# Mutating a nanobody against NrdH-redoxin

The target was NrdH-redoxin, a small thioredoxin-like protein, here from Euryarchaeota. The binder was a nanobody, numbered sequentially along its chain rather than by an antibody scheme.

Target sequence: MVIKIFTLPNCPHCKILKDKIRSVGIPFKELDMEDPDCMTDLIMDGVYVKEGPVLFIDGRYYTHDQIFDKQNNLSQEISRIFDSWTKNL

Starting nanobody: QVQLQESGGGLVQPGGSLRLSCAASGSISSINVMGWYRQTPGNQRELVATIISNGYTAYADSLKGRFTISRENAENTVYLQMNSLKPEDTAIYYCKYAELSNRGNGPQYWGQGTQVTVSS

Folding the sequences together gives this model.
């Protein structure tokens, strides 16, 4: 399982997402969205956003609005994924 | 609202060259991505090349350096120079325009497609 979080400086939702994944105990790689190579990779993979976080799980990307709902809670889709990780622990 | 007009397709012999053009019009963002995709019957569209408004380019690994993407930002036009064409390059070539948005994917627009046929 490969998990990446694309982040920006001064990004509160990036911190929230990192803290939630850390609390589950799953390792991830943090990548800087201000790095042109990272931005080019996102664009090549069909991710067209200026703000983070962007979450990558085993070949699929999730943008901020897919990660968090309008109440700034984890979306149902992301919550189900995290729940599946805790079931295997 | 963005409209894309492709041109430059046609019939060409193996080993020949074509230059595709795609002009974008309408409400054009200063930060955008344009690119070329191609599609054969029964298959998904595949990436050929992309170019960001800042000039950064990327190509599908399978191109072997035969294709070059470029852009003229003043005209919002991108070009695909295709050299050493092979019958396998026969496809409909589509221009794509995308904009970056803050927290969700920005809008994406496709051209109508232009046919490229490489045949002896």
């Amino acid at each position: 399982m490969v998990i990446k979080i694309f982040t920006l400086p001064n990004c509160p939702h990036c911190k929230i997402l990192k803290d939630k994944i850390r609390s589950v105990g799953i390792p991830f790689k943090e990548l800087d969205m201000e790095d042109p190579d990272c931005m080019t990779d996102l664009i090549m993979d069909g991710v067209y956003v200026k703000e983070g976080p962007v979450l990558f799980i085993d070949g699929r990307y999730y943008t901020h609005d897919q990660i968090f709902d309008k109440q700034n809670n984890l979306s149902q889709e992301i919550s189900r994924i995290f729940d599946s990780w805790t079931k295997n622990l | 609202q963005v409209q894309l007009q492709e041109s430059g397709g046609g019939l060409v012999q193996p080993g020949g060259s074509l230059r595709l053009s795609c002009a974008a019009s309408g409400s054009i963002s200063s930060i955008n991505v344009m690119g070329w995709y191609r599609q054969t019957p029964g298959n998904q569209r595949e990436l050929v090349a992309t170019i960001i408004s800042n000039g950064y380019t990327a190509y599908a690994d399978s191109l072997k350096g035969r294709f070059t993407i470029s852009r003229e930002n003043a005209e919002n036009t991108v070009y695909l120079q295709m050299n050493s064409l092979k019958p396998e390059d026969t496809a409909i070539y589509y221009c794509k325009y995308a904009e970056l948005s803050n927290r969700g994917n920005g809008p994406q627009y496709w051209g109508q497609g232009t046919q490229v046929t490489v045949s002896s």

The site on the target comprised a helical patch around Ile43 and Met44, the loop from Gly46 to Glu51, and the nearby Thr63, His64 and Asp65. The nanobody's CDR1, CDR2 and framework faced the helical patch, while CDR3 ran along the loop.

All structures and binding changes here were computed, and none was measured at the bench. Each mutant was built from and compared with the working design, the best so far, and its mutations were kept only where stated.

## 1. L100I and R103S

Carrying L100I and R103S, the nanobody was predicted to bind far more weakly than the working design. In CDR3, Leu100 had rested against target Tyr48, Val49 and Lys50, while Arg103 had formed a salt bridge with target Glu51 and reached His64 and Asp65. The mutant could not be placed reliably, leaving its new contacts unknown.

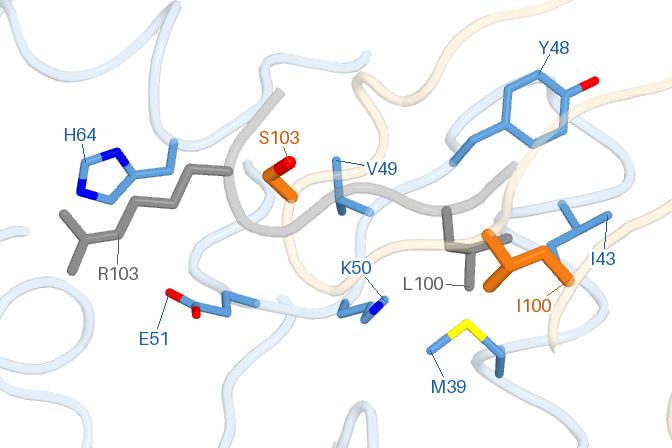
L100I and R103S overlaid on the earlier pose near target Tyr48, Glu51 and His64, with old side chains gray, new ones orange and target residues blue. Here and below, any dashes link polar atoms that lie close in one sampled model; some don't hold up in repeat predictions, and the text doesn't count them.

## 2. S101Y

The S101Y change hurt predicted binding. Ser101 in CDR3 had hydrogen-bonded to target Tyr48 and Lys50, backbone to backbone. Tyrosine has the same backbone groups, but its ring may have made that close approach harder; the model offered no dependable pose to check.

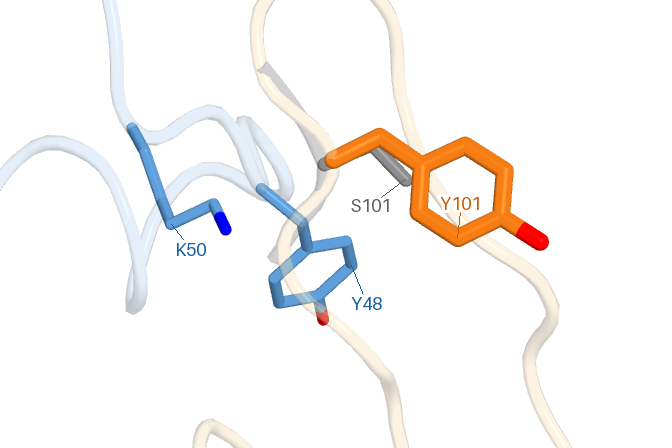
S101Y beside target Tyr48 and Lys50.

## 3. N105S and G106F

Introduced together, N105S and G106F were a large setback for predicted binding. Asn105 had hydrogen-bonded to the backbone of target Gly46 and Tyr48, and Gly106 had shared a backbone bond with Tyr48. The new arrangement was uncertain, but serine has less reach than asparagine, and phenylalanine disfavors some backbone angles open to glycine.

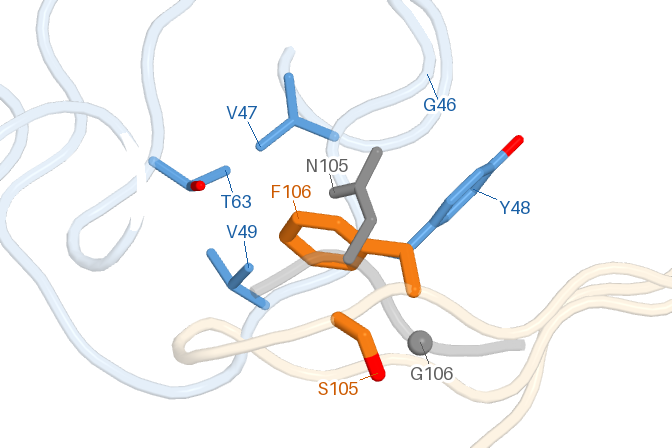
N105S and G106F superimposed on the earlier pose, by target Gly46 and Tyr48.

## 4. Y59W and L100Y

The Y59W and L100Y mutant probably bound worse, according to the model. Tyr59 in CDR2 had only grazed target Met44, whereas Leu100 had nestled against the target loop. Tyrosine would bring a hydroxyl into that largely nonpolar contact, though without a trustworthy pose neither mutation could be singled out.

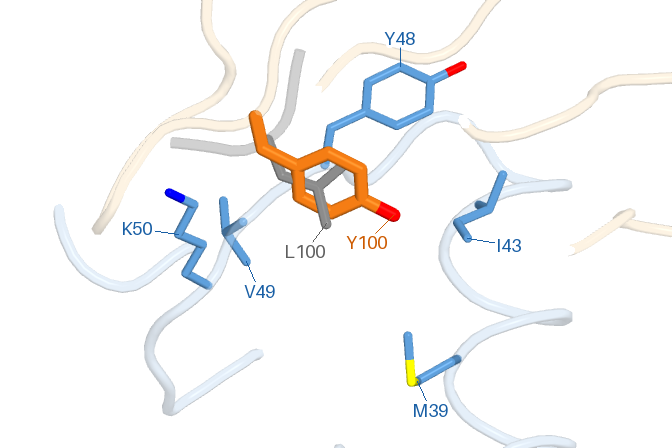
L100Y with target Ile43, Tyr48, Val49 and Lys50.

## 5. N105D

For the N105D mutant, predicted affinity fell sharply, and no clear binding arrangement emerged. Aspartate is nearly the shape of asparagine, but carries a negative charge and cannot donate side-chain hydrogen bonds. This suggested that the target backbone at Gly46 and Tyr48 needed the neutral amide.

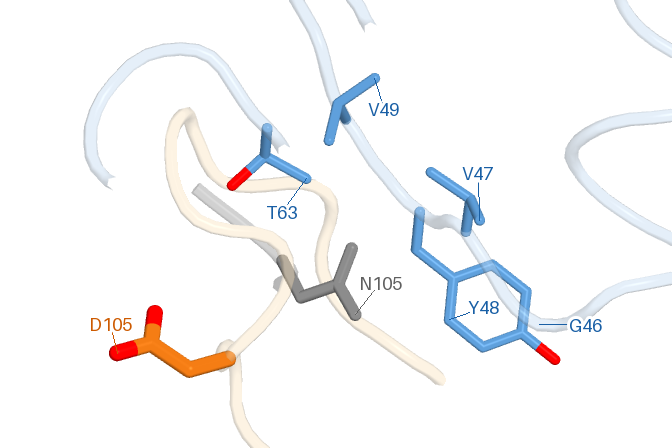
N105D next to target Gly46, Val47 and Tyr48.

## 6. I31L and L100P

With I31L and L100P, the modelled interaction was much weaker than the working design's. Ile31 in CDR1 had made no lasting target contact, so the change at Leu100 was the likelier cause. Proline could have distorted CDR3 just before its backbone bonds to the target, although the pose remained unresolved.

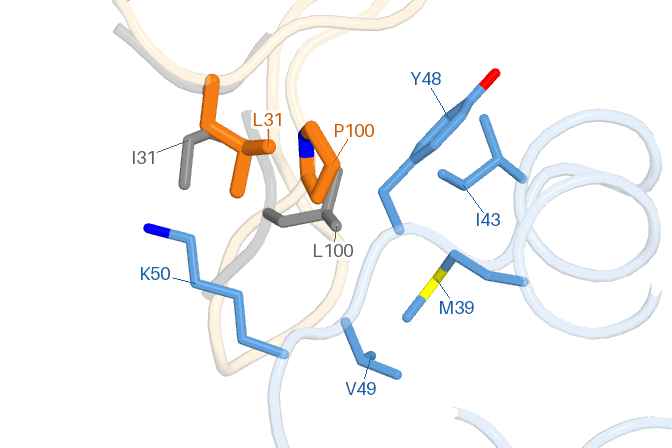
L100P and I31L, shown with target Ile43, Tyr48 and Lys50.

## 7. S101Y and N105F

The S101Y and N105F changes badly hurt predicted binding and left the nanobody's position uncertain. The loss exceeded that of S101Y alone, implying a further cost from N105F. A phenyl ring cannot replace the hydrogen bonds Asn105 had made to target Gly46 and Tyr48.

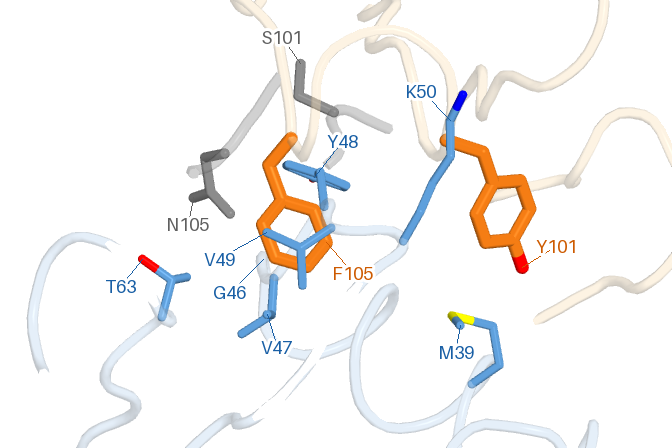
N105F and S101Y laid over the earlier pose, near target Gly46, Tyr48 and Lys50.

## 8. A58L and N105Y

Introduced as a pair, A58L and N105Y were a major setback in the prediction. Ala58 in CDR2 had sat against target Met44, where leucine may have been too large. Tyrosine at 105 would hold its polar group much farther out than asparagine had. With no reliable pose, either explanation remained possible.

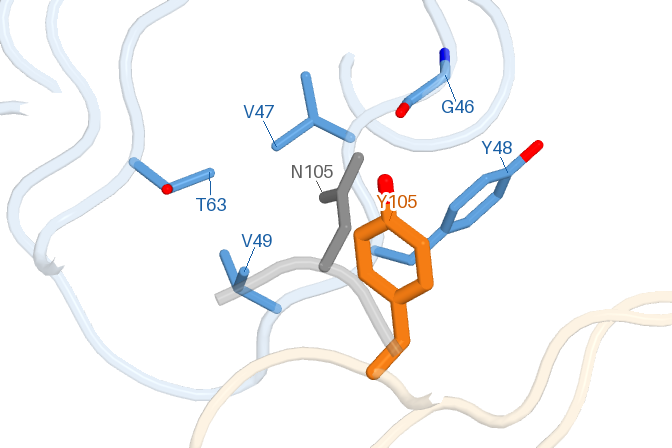
N105Y placed on the earlier pose, beside target Gly46 and Tyr48.

## 9. N105K

The N105K mutant probably bound far worse in the model, which could not settle its position. Lysine can donate hydrogen bonds, but is long, flexible and charged. Together with N105D, this suggested that the target backbone at Gly46 and Tyr48 favored a short, neutral partner.

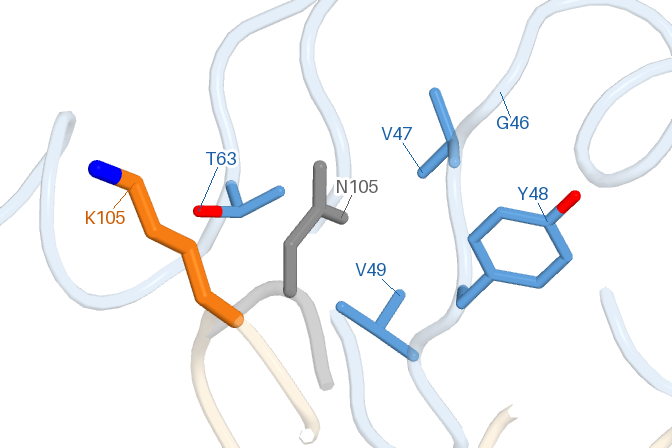
N105K near target Gly46, Tyr48 and Thr63.

## 10. S101L and N102F

For the S101L and N102F mutant, computed affinity dropped steeply. Ser101 and Asn102 had paired their backbone with target Tyr48, Lys50 and Glu51, and Asn102 had also leaned on Glu51. Larger, greasy side chains may have suited this charged stretch poorly, though no firm pose showed how.

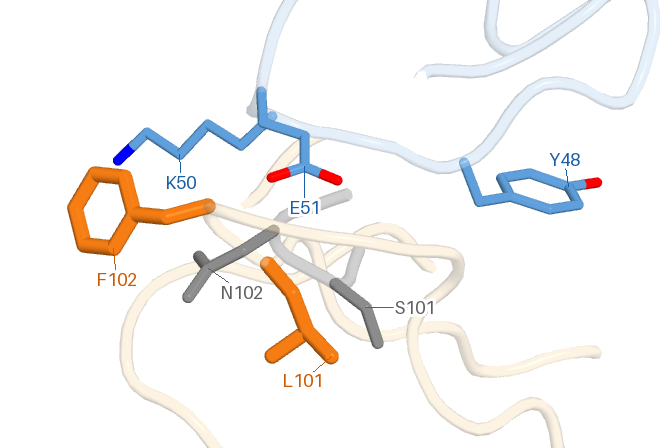
S101L and N102F alongside target Tyr48, Lys50 and Glu51.

## 11. R103S

Carrying R103S alone, the nanobody was expected to bind much more weakly, and its placement was unclear. This mutation was therefore enough to produce a loss like that of the first mutant. Serine may have been too small to preserve the contact Arg103 had made with target His64.

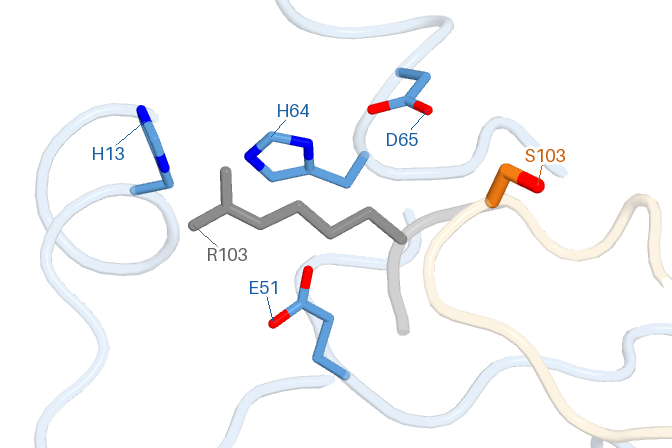
R103S with target Glu51, His64 and Asp65.

## 12. E99Y and G104W

The E99Y and G104W changes greatly hurt modelled binding. In CDR3, Glu99 had merely brushed target Tyr48, and Gly104 had skimmed target Tyr48, Val49, Thr63 and Asp65. Such light contacts did not explain the loss, and the mutant's pose was uncertain; the large rings may have crowded or reshaped CDR3.

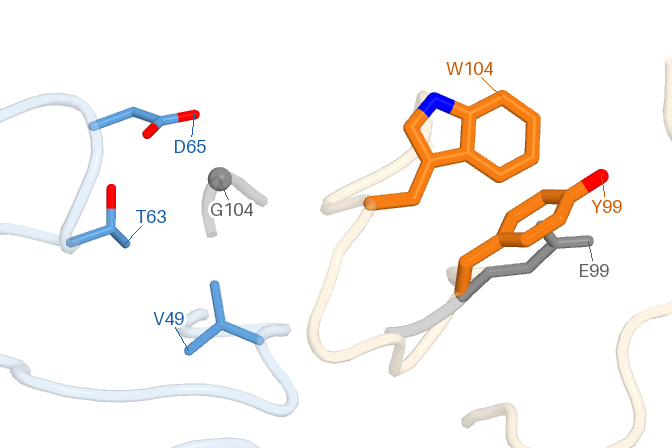
G104W and E99Y overlaid on the earlier pose, with target Val49, Thr63 and Asp65.

## 13. A58N and A98L

Introduced into the working design, A58N and A98L were a severe setback for predicted binding. Ala58 had touched target Met44, and Ala98 in CDR3 had touched target Tyr48. Alanine lets surfaces approach closely, so either larger replacement could have held them apart, but no dependable pose confirmed this.

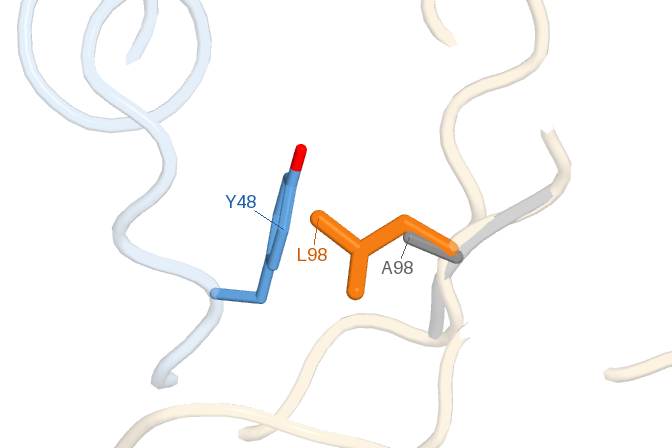
A98L superimposed on the earlier pose, next to target Tyr48.

## 14. L100F and N105D

The L100F and N105D mutant probably bound much worse, as modelled, and lacked a convincing pose. N105D had already caused a large loss alone, presumably by disrupting bonds to the target backbone. The pair therefore revealed little about phenylalanine at 100.

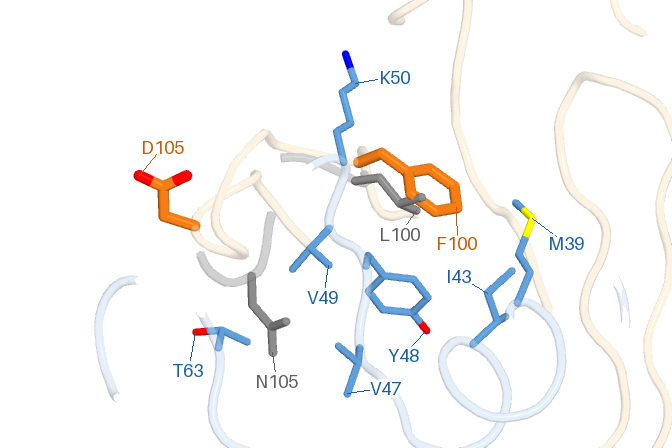
L100F and N105D near target Ile43, Tyr48 and Val49.

## 15. R103Y and G104S

For the R103Y and G104S mutant, predicted affinity rose, and it became the working design. Tyr103 lost arginine's salt bridge but still lay against target Glu51 and His64 and kept the backbone bond to Asp65. It also pressed against target Asp65 and gained a backbone hydrogen bond to Thr63. Ser104 touched the target as lightly as glycine had. The contacts pointed to position 103, but neither mutation was tested alone.

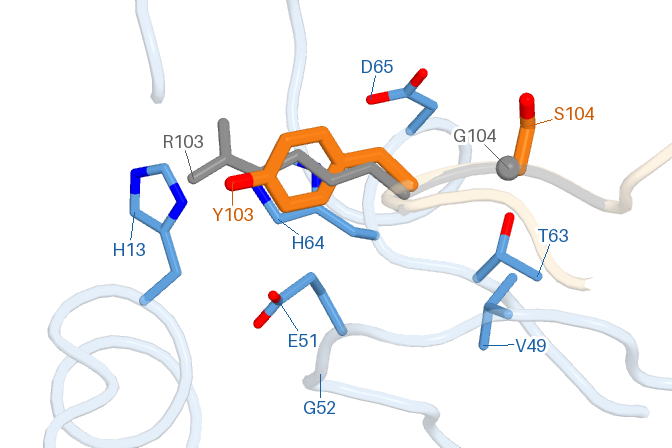
R103Y and G104S among target Glu51, Thr63, His64 and Asp65.

## 16. L100F

Carrying L100F, the nanobody formed a stronger predicted interaction, and the mutation was kept. Phe100 retained leucine's contacts with target Tyr48, Val49 and Lys50 and also reached Ile43, suggesting that its broad nonpolar ring bridged helix and loop. The nanobody's Val33 and Lys96 now packed against target Tyr48, while Asn105 no longer did, though it kept its hydrogen bonds.

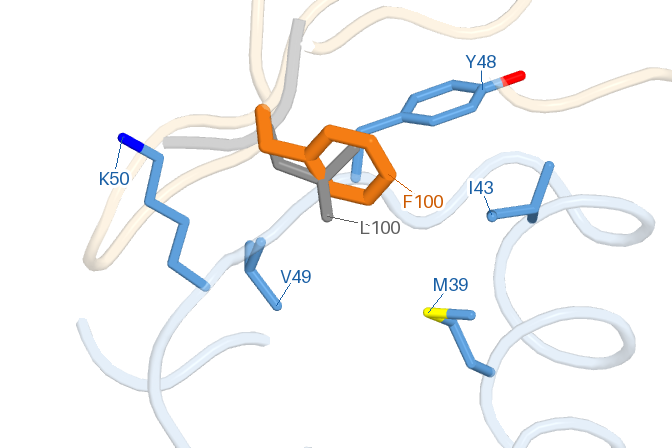
L100F with target Ile43, Tyr48, Val49 and Lys50.

## 17. F100I and Y103D

The F100I and Y103D changes strongly hurt predicted binding, leaving no reliable pose. Isoleucine might not have reached target Ile43 as Phe100 had. Aspartate at 103 would put a negative charge near target Glu51 and Asp65, inviting repulsion. Either could have accounted for the loss.

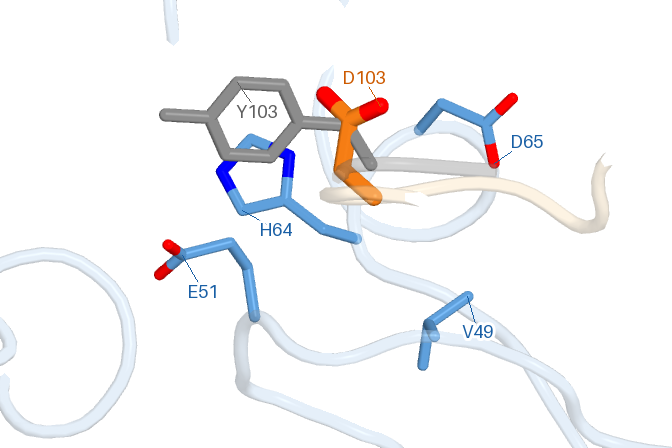
Y103D near target Glu51, His64 and Asp65.

## 18. V33I and N102S

Introduced together, V33I and N102S were a large setback for computed binding. Val33 in CDR1 had fitted against target Ile43 and Tyr48, perhaps leaving no room for another methyl group. Serine offered less surface to target Glu51 than Asn102 had. The pose was uncertain, so both ideas stayed tentative.

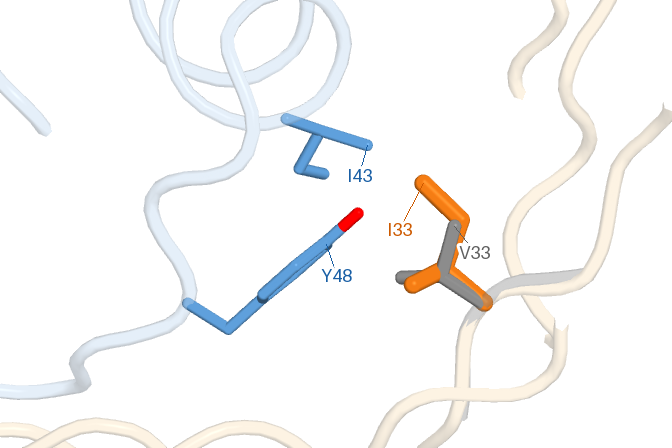
V33I laid onto the earlier pose, beside target Ile43 and Tyr48.

## 19. Y56T and Y103N

The Y56T and Y103N mutant probably bound better, by prediction, and became the working design. In CDR2, Thr56 gave up tyrosine's contact with target Pro36 and only grazed Thr40. Asn103 stayed against target His64 and formed backbone bonds with both His64 and Asp65, while losing the Glu51 contact and the Thr63 bond. Closer backbone pairing may have helped, but the two mutations could not be separated.

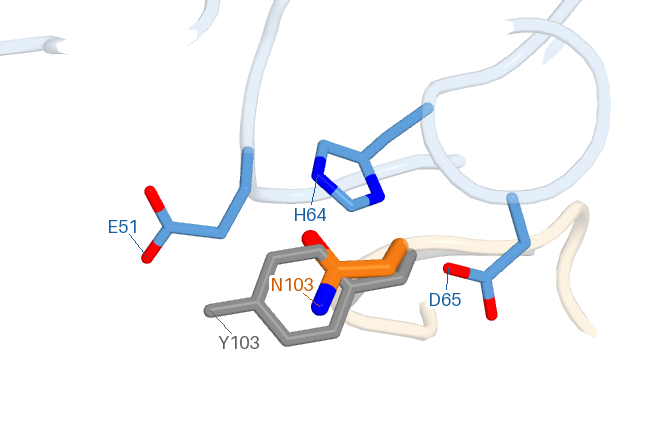
Y103N with target Glu51, His64 and Asp65.

## The resulting design

The best design overall carried Y56T, L100F, R103N and G104S. It was predicted to bind far better than the starting nanobody, with moderate confidence in the modelled interface.

Final nanobody: QVQLQESGGGLVQPGGSLRLSCAASGSISSINVMGWYRQTPGNQRELVATIISNGTTAYADSLKGRFTISRENAENTVYLQMNSLKPEDTAIYYCKYAEFSNNSNGPQYWGQGTQVTVSS

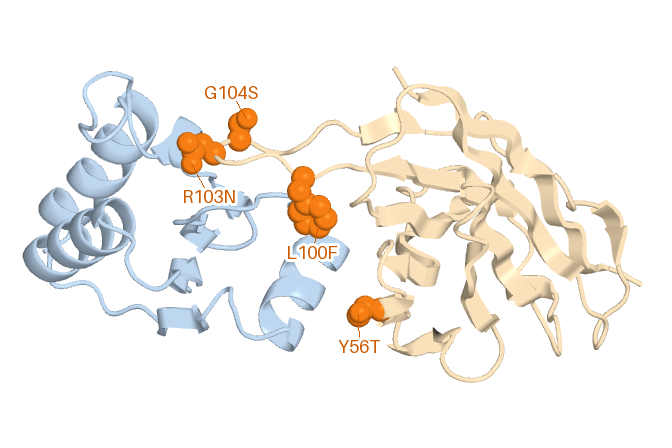
The whole final complex, with the target pale blue, the nanobody pale orange and side chains that differ from the start as orange spheres.

## What this target wants from a binder

The predictions favored a CDR3 that followed the target loop closely, with backbone bonds from Ser101, Asn102 and Gly106. Target Tyr48 was the hub, also contacted by the nanobody's Val33, Lys96, Ala98 and Gln108. Position 105 was best left as asparagine, a neutral amide bonding to the target backbone. Position 100 favored phenylalanine, whose ring joined the loop contacts to target Ile43.

At 103, the favored designs kept contact with target His64 and a backbone bond to Asp65. Asparagine or tyrosine served, each alongside Ser104, and the salt bridge was dispensable. Nonpolar Val33, Leu47, Ile52 and Ala58 covered target Ile43 and Met44.

The clearest things to avoid were a charge at 105, tyrosine at 101 and serine at 103. Paired mutations also argued, less directly, against larger residues at 33, 58, 98 and 106, isoleucine, proline or tyrosine at 100, aspartate at 103 and tryptophan at 104.